# Mutating a nanobody against a Micrococcaceae cupin protein

The target is an (S)-ureidoglycine aminohydrolase cupin domain-containing protein from Micrococcaceae.

Target sequence: MTDSHKPQALLVDANTFGLDSTAVESSQQLGSVQTSSGFYAVGELDETEVGIWEMSIGAIKDLESDEFFVVLSGAGIVEILPVDGFRSQHLELFPGALIRLHAGMHTAWRVTRKIRKVYLSR

Starting nanobody, numbered sequentially along the chain: EVQLVESGGGLVQPGGSLRLSCAASGFTFDRYAMSWVRQAPGKGLEWIGRIFPDGSASYNPSLKSLVTISRDNSKNTLYLQMNSLRAEDTATYYCAREGELLFPRYYWGQGTTVTVSS

Predicted structure:
Amino acid sequence: MTDSHKPQALLVDANTFGLDSTAVESSQQLGSVQTSSGFYAVGELDETEVGIWEMSIGAIKDLESDEFFVVLSGAGIVEILPVDGFRSQHLELFPGALIRLHAGMHTAWRVTRKIRKVYLSR
Amino acid sequence: EVQLVESGGGLVQPGGSLRLSCAASGFTFDRYAMSWVRQAPGKGLEWIGRIFPDGSASYNPSLKSLVTISRDNSKNTLYLQMNSLRAEDTATYYCAREGELLFPRYYWGQGTTVTVSS
């Protein structure tokens, strides 16, 4: 029978790992700039997906899951919309920003320099 | 356009085994986590498991001993191996790919039906 080894450690350079970015669906675009996004699901820790995400310059709307993320590069704002019981918030995106988003939040992302983030999402 | 086409369903006797396939097209298959989900008649969706680009997989704990998910990135194909099948495994089985955003969160196939009956 094959030898079974313990899991190997994983190293990914989240700053430079190439993502397969594609145009965001038109229903989620805000404004006139064609925005792209992409992601790579690196793996899972205790049912929490860990991955890398990018968004180009532009604006989109989204509906969030439970998530922490840290911004690695880029600039922008994520706005939490005052719907479904959530209060309005404006959160600045900058390298090192660590942000918690809750499932059910409606958001608007407005990116002025391509955002790259590491996310942990359920 | 993303397309997922399941196949391999059919009638199988209790205790039998079956391998389902999902042919993927319209995207770079080896860059995405893929999932299997099933729906028994009159029931809600039940998540079976997920496989990441590197081949590592996680499973619904209640099904872990009965199923194995694998992928062949060179053939753009996802597989579900099911063993020791029971009548309660009768369901339509779907493969799914994660979307880049919550809309759409998943792209789904049309499903393939498995009937476990003596």

Every structure here is computer-generated, and every effect on binding is predicted from those structures rather than measured.

## 1. L101V

In the binder's CDR3 loop, L101 rests against target V24, Q28 and I60. What happens when it is shortened to valine?

Result: The mutation is predicted to be damaging, so the starting design remains the incumbent. The model cannot place this variant reliably. Valine may lack the reach to span those target residues.

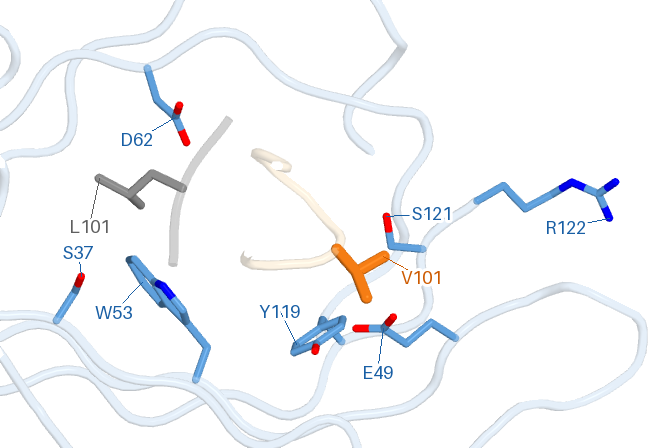
L101V is overlaid on the earlier pose near target W53, D62 and Y119, with the old side chain gray, the new one orange and target residues blue. In every panel, a dashed line is a polar contact in that particular model; only those that persist from model to model count as bonds in the text.

## 2. E98R

Binder E98, in CDR3, lies against target F39 and close to the similarly charged E49. How does arginine fare here?

Result: This variant is more likely to bind, by the model, and becomes the incumbent. R98 still touches target F39, and adds a salt bridge to E49 and a hydrogen bond to Y119. Turning repulsion into attraction probably explains the gain.

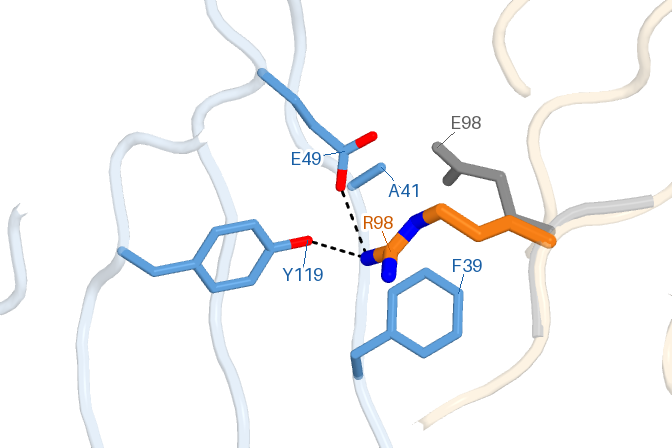
E98R is shown with target F39, A41, E49 and Y119.

## 3. L102R

CDR3 residue L102 touches target L63 and hydrogen-bonds to D62 through its own backbone. What does a positively charged arginine do here?

Result: The mutation is predicted to be tolerated, with no clear gain, and is not kept. R102 retains contact with target L63 but loses the backbone bond, while binder R31 picks up target Y40. These changes may offset each other.

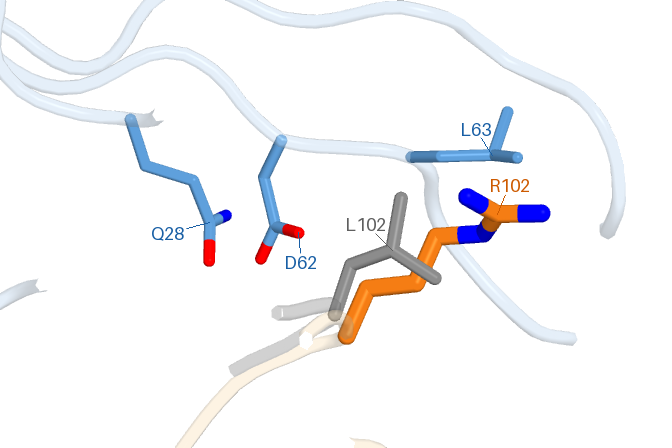
L102R appears beside target Q28, D62 and L63.

## 4. A33P

In CDR1, A33 makes no consistent contact with the target. Does proline change anything?

Result: Proline is predicted to be advantageous and joins R98 in the incumbent. Its ring meets target A41, and target Y40 gains contact with binder R31 while losing it with binder P53. The added nonpolar contact, perhaps with a stiffer loop, plausibly helps.

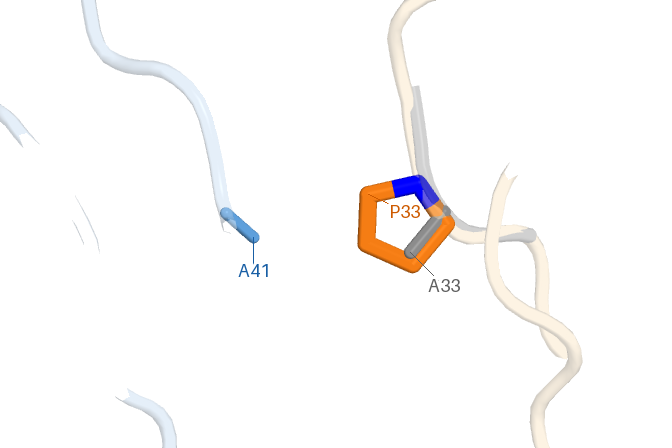
A33P is drawn with target A41.

## 5. L102A

Binder L102 still leans on target L63, its backbone bonded to D62. What if it is trimmed to alanine?

Result: By the model, binding becomes more likely, and A102 is carried forward. It keeps the backbone bond and now touches target E64. Binder P33 and P53 gain target F39 and Y40, respectively, and the backbone of binder E100 bonds to target W53. Binder R31, F52 and L101 lose target F17, V42 and Q28, respectively. A small side chain may let the loop settle in a way that the longer leucine and arginine do not.

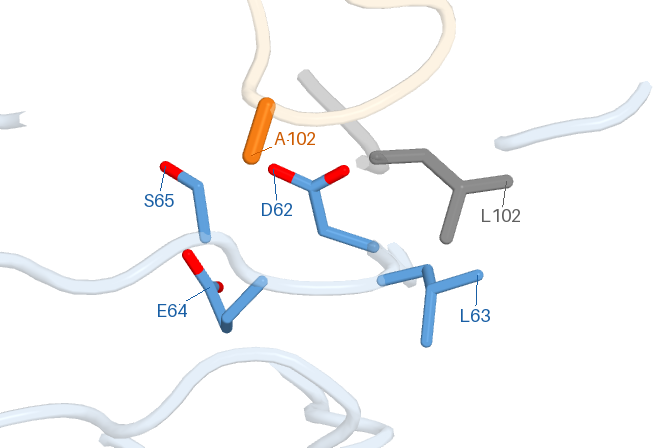
L102A is shown near target D62, L63 and E64, with the old binder overlaid on the new pose.

## 6. F52H

The ring of CDR2 residue F52 covers target A41, G43 and E44. How does histidine compare?

Result: It is predicted to be severely damaging, and F52 stays. No dependable binding arrangement emerges. A smaller, more polar ring probably covers this stretch of target strand less well.

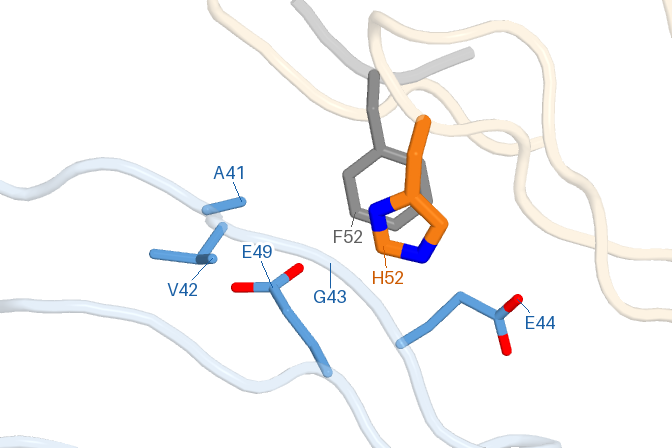
F52H appears with target A41, V42, G43 and E44.

## 7. T28P

T28 in CDR1 only grazes target D20. What follows from placing proline there?

Result: The variant is about as likely to bind, by the model, and the incumbent stands. P28 sits more fully against target D20, but a nonpolar ring presumably gains little from a charged partner.

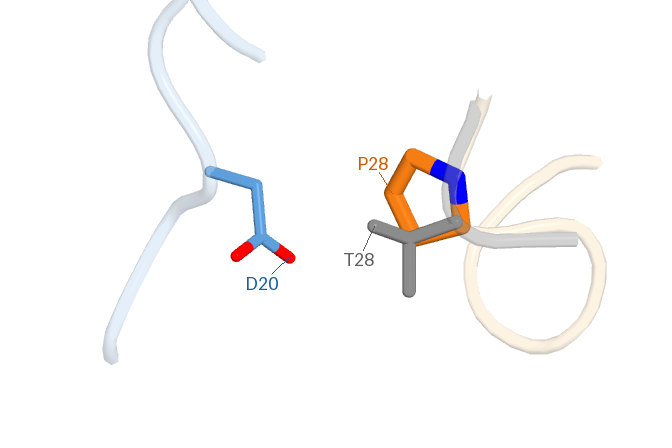
T28P is drawn beside target D20.

## 8. R31A

CDR1 residue R31 hydrogen-bonds to the backbone of target G18, forms a salt bridge with D20 and touches Y40. What is the effect of alanine?

Result: The mutation is predicted to be damaging and is dropped. A31 only brushes target Y40, and binder R105 loses its bond to the backbone of target R122. The missing polar interactions are the likely cost.

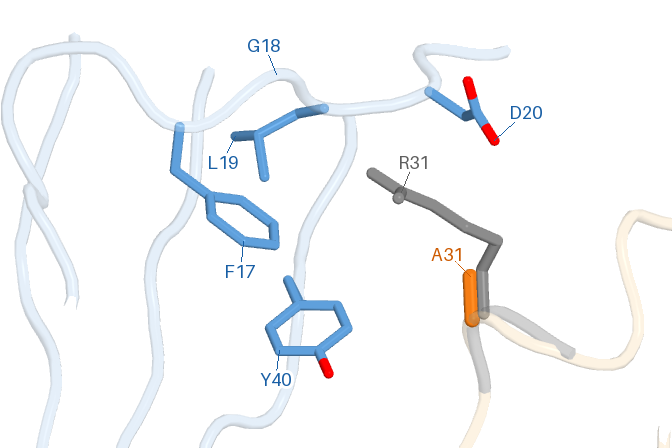
R31A is shown with target G18, D20 and Y40.

## 9. R50N

In CDR2, R50 forms salt bridges with target E44 and E49. How does the shorter, neutral asparagine do?

Result: Asparagine is predicted to be tolerated, though the incumbent keeps R50. A hydrogen bond to target E44 replaces the bridges. Their net contribution may be modest, since pairing charges also means stripping water from them.

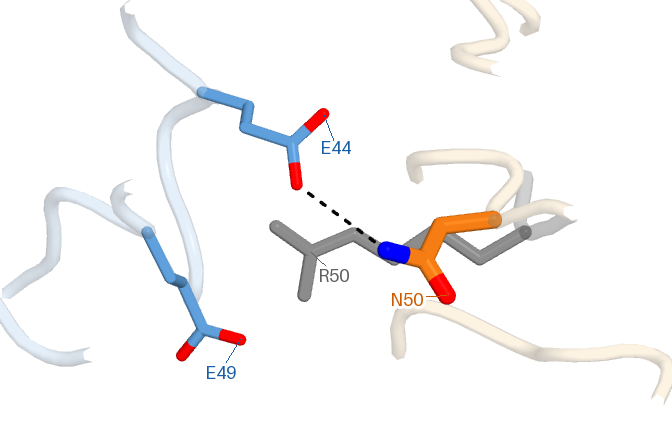
R50N appears beside target E44 and E49.

## 10. P53L

P53 in CDR2 sits against target Y40. What happens with the larger leucine?

Result: This variant is less likely to bind, by the model, and is set aside. L53 still touches target Y40, so the contacts do not explain the decline. Proline may help shape the loop.

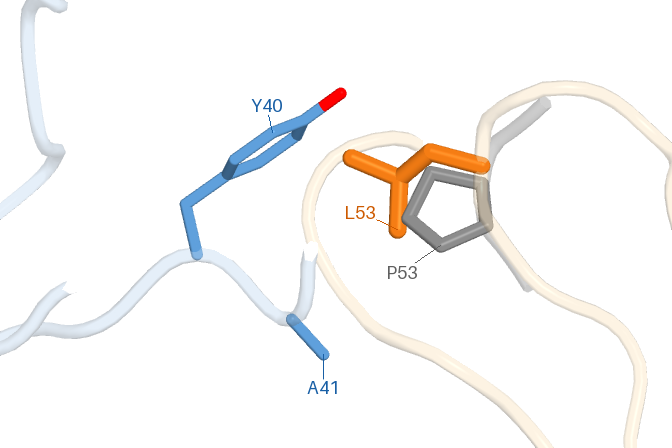
P53L is drawn with target Y40 and A41.

## 11. L101R

Binder L101 now lies among target V24, W53 and I60. What does arginine make of this site?

Result: The change is predicted to be damaging, so leucine remains. R101 touches target V24, Q28 and D62 and hydrogen-bonds to S37, but leaves W53 and I60. Among other shifts, binder E100 gains a bond to target S37 and loses its backbone bond to W53. Together with the valine result, this suggests that the patch favors both leucine's reach and its nonpolar character.

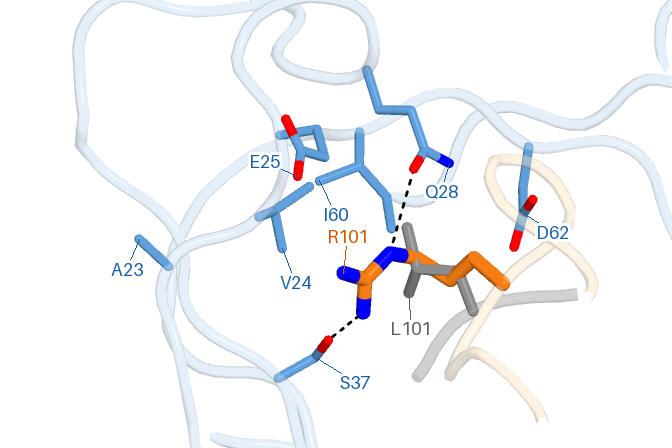
L101R is shown among target V24, Q28, S37, I60 and D62.

## 12. R98E

Binder R98 engages target F39, E49 and Y119. What if it reverts to glutamate now that P33 and A102 are in the binder?

Result: By the model, binding is far less likely, and R98 is retained. The variant cannot be positioned with confidence. Renewed repulsion from target E49 is a probable cause.

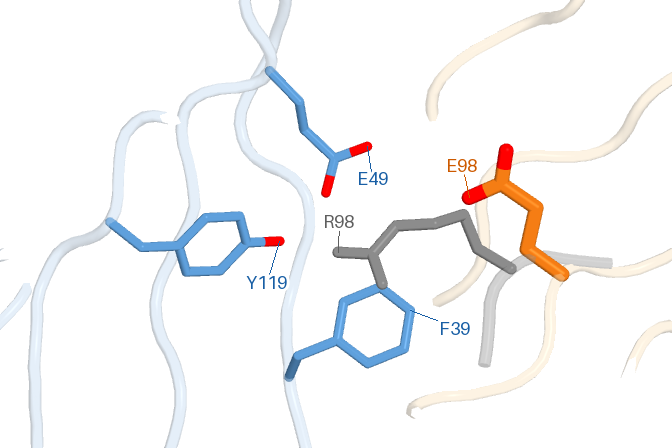
R98E appears with target F39, E49 and Y119.

## 13. G99M

G99 in CDR3 makes only glancing contact with target F39. What comes of adding a methionine side chain?

Result: Methionine is predicted to be highly damaging and is not adopted. It merely skims target E25 and F39. Binder R105 gains a salt bridge to target E25, but binder E100 and L101 both lose target W53, and binder P33 loses target F39. The loop may need glycine's small size or backbone freedom.

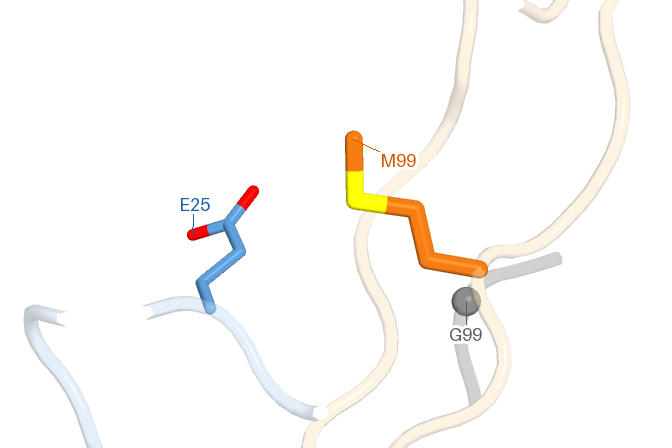
G99M is drawn near target E25.

## 14. F103R

CDR3 residue F103 rests on target L63, while its backbone hydrogen-bonds to target Q28 and D62. How does arginine compare?

Result: The variant is less likely to bind, by the model, leaving the incumbent unchanged. R103 preserves those contacts, yet binder P33, P53 and R105 lose target F39, Y40 and S121, respectively. An aromatic ring may suit the nonpolar target L63 better and help seat the whole binder.

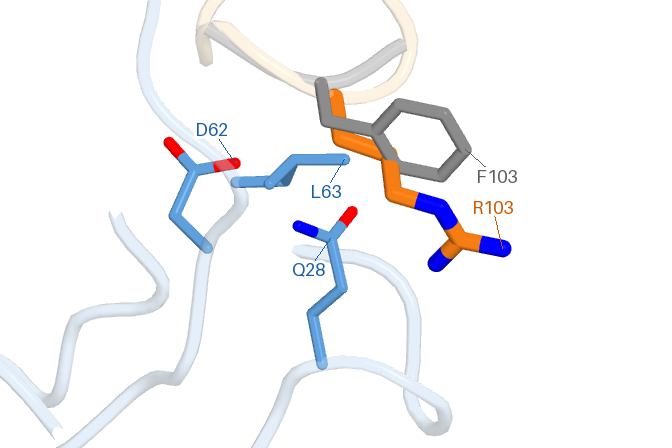
F103R is shown with target Q28, D62 and L63.

## 15. P104L

P104 in CDR3 scarcely reaches target Q28. What does leucine do in its place?

Result: Leucine is predicted to be damaging, and proline stays. L104 finds no lasting partner. Binder P33 and P53 lose target F39 and Y40, and binder F103 loses its backbone bond to target Q28. Proline's contribution may therefore lie in loop shape.

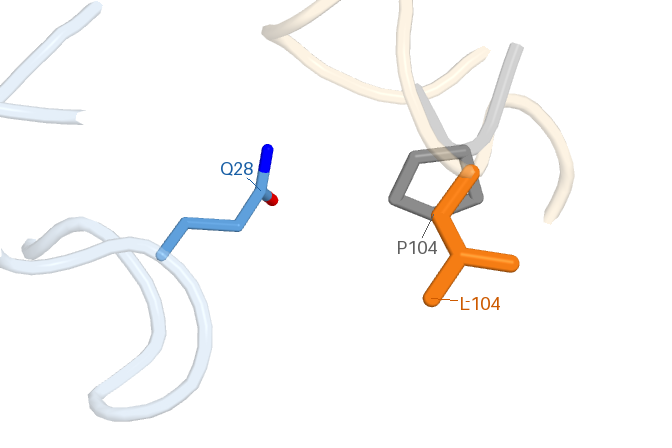
P104L appears beside target Q28.

## 16. R105F

In CDR3, R105 hydrogen-bonds to target S121 and the backbone of R122. What if it becomes phenylalanine?

Result: Binding is less likely, by the model, so the mutation is discarded. The ring cannot donate those bonds and makes no stable target contact, which probably explains the decline. Elsewhere, binder R31 and L101 gain contacts while P33, P53 and F103 lose some.

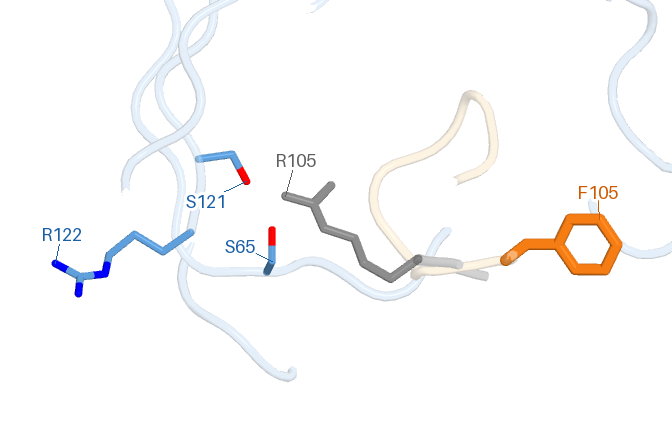
R105F is drawn with target S65, S121 and R122.

## 17. P104Y

Binder P104 lightly brushes target Q28. How does tyrosine, with its aromatic ring and hydroxyl, fare there?

Result: The mutation is predicted to be damaging and is not kept. Y104 has no consistent target partner, and the contacts lost with leucine disappear again. Gains elsewhere, including a backbone bond between binder F103 and target L63 and a salt bridge between binder R105 and target E25, apparently do not compensate.

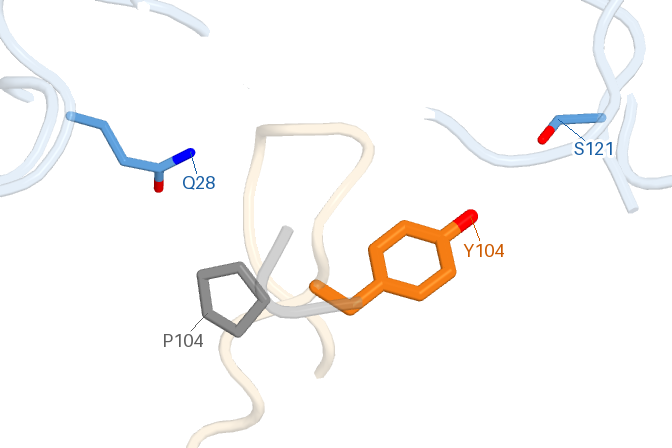
P104Y is shown near target Q28 and S121.

## 18. R98H

Binder R98 touches target F39, pairs with E49 and hydrogen-bonds to Y119. What happens with histidine?

Result: This variant is far less likely to bind, by the model, and the incumbent holds. H98 touches target F39 and hydrogen-bonds to E49, but the salt bridge and Y119 bond are gone, as is the bond from binder R105 to target S121. Histidine, shorter and mostly neutral, probably lacks the necessary reach and charge.

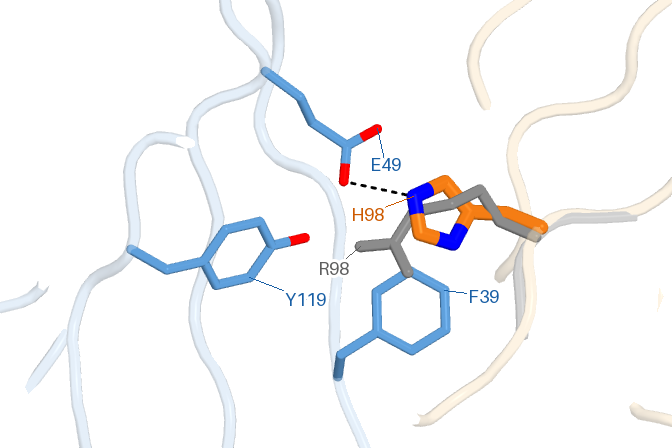
R98H appears among target F39, E49 and Y119.

## 19. P104N

Binder P104 has only slight contact with the polar target Q28. What does a polar asparagine bring?

Result: Asparagine is predicted to be damaging, so P104 remains. N104 does hydrogen-bond to target Q28, but binder P33, P53 and F103 lose the same contacts as with leucine and tyrosine. Shared losses across such different side chains suggest that proline's backbone constraint is what matters.

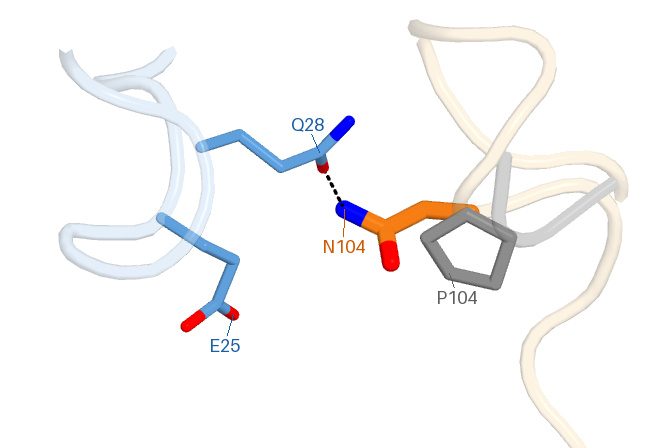
P104N is drawn with target E25 and Q28.

## Which design comes out best?

The final incumbent carries A33P, E98R and L102A. By the model, it is far more likely to bind than the starting nanobody, and its interface is predicted with confidence.

Final sequence: EVQLVESGGGLVQPGGSLRLSCAASGFTFDRYPMSWVRQAPGKGLEWIGRIFPDGSASYNPSLKSLVTISRDNSKNTLYLQMNSLRAEDTATYYCARRGELAFPRYYWGQGTTVTVSS

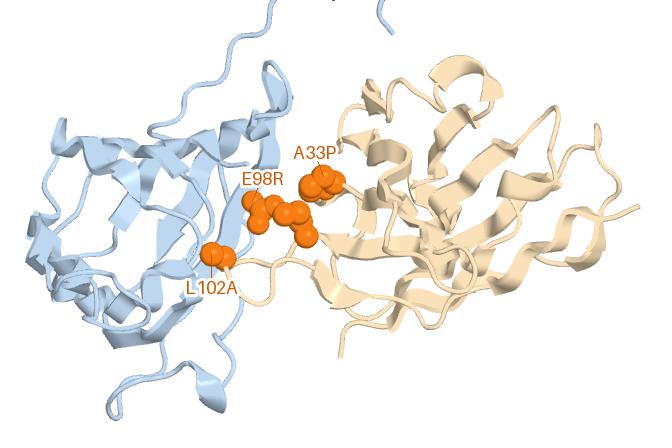
The whole final complex is shown with the target pale blue, the binder pale orange and the side chains changed by A33P, E98R and L102A as orange spheres.

## What does this target want from a binder?

The predictions favor a long, positive side chain at binder position 98, where arginine reaches target F39, E49 and Y119. They also favor arginine at binder positions 31 and 105, for polar bonds around target D20 and S121. Position 50 is more forgiving, accepting asparagine despite the lost salt bridges.

Nonpolar contacts carry much of the remaining modelled interface. Binder P33, F52 and P53 cover the target strand from F39 to E44. Binder L101 fits target V24, W53 and I60, while binder F103 lies on target L63. In CDR3, the predictions prefer glycine at 99, a small alanine at 102 and proline at 104, probably because they let the loop present its backbone for hydrogen bonding.

The changes most worth avoiding in the binder, by the model, are glutamate or histidine at 98, histidine at 52 and methionine's bulk at 99. The predictions also disfavor arginine at 101 or 103, a shorter valine at 101, and giving up proline at 53 or 104, even when the replacement makes a contact of its own.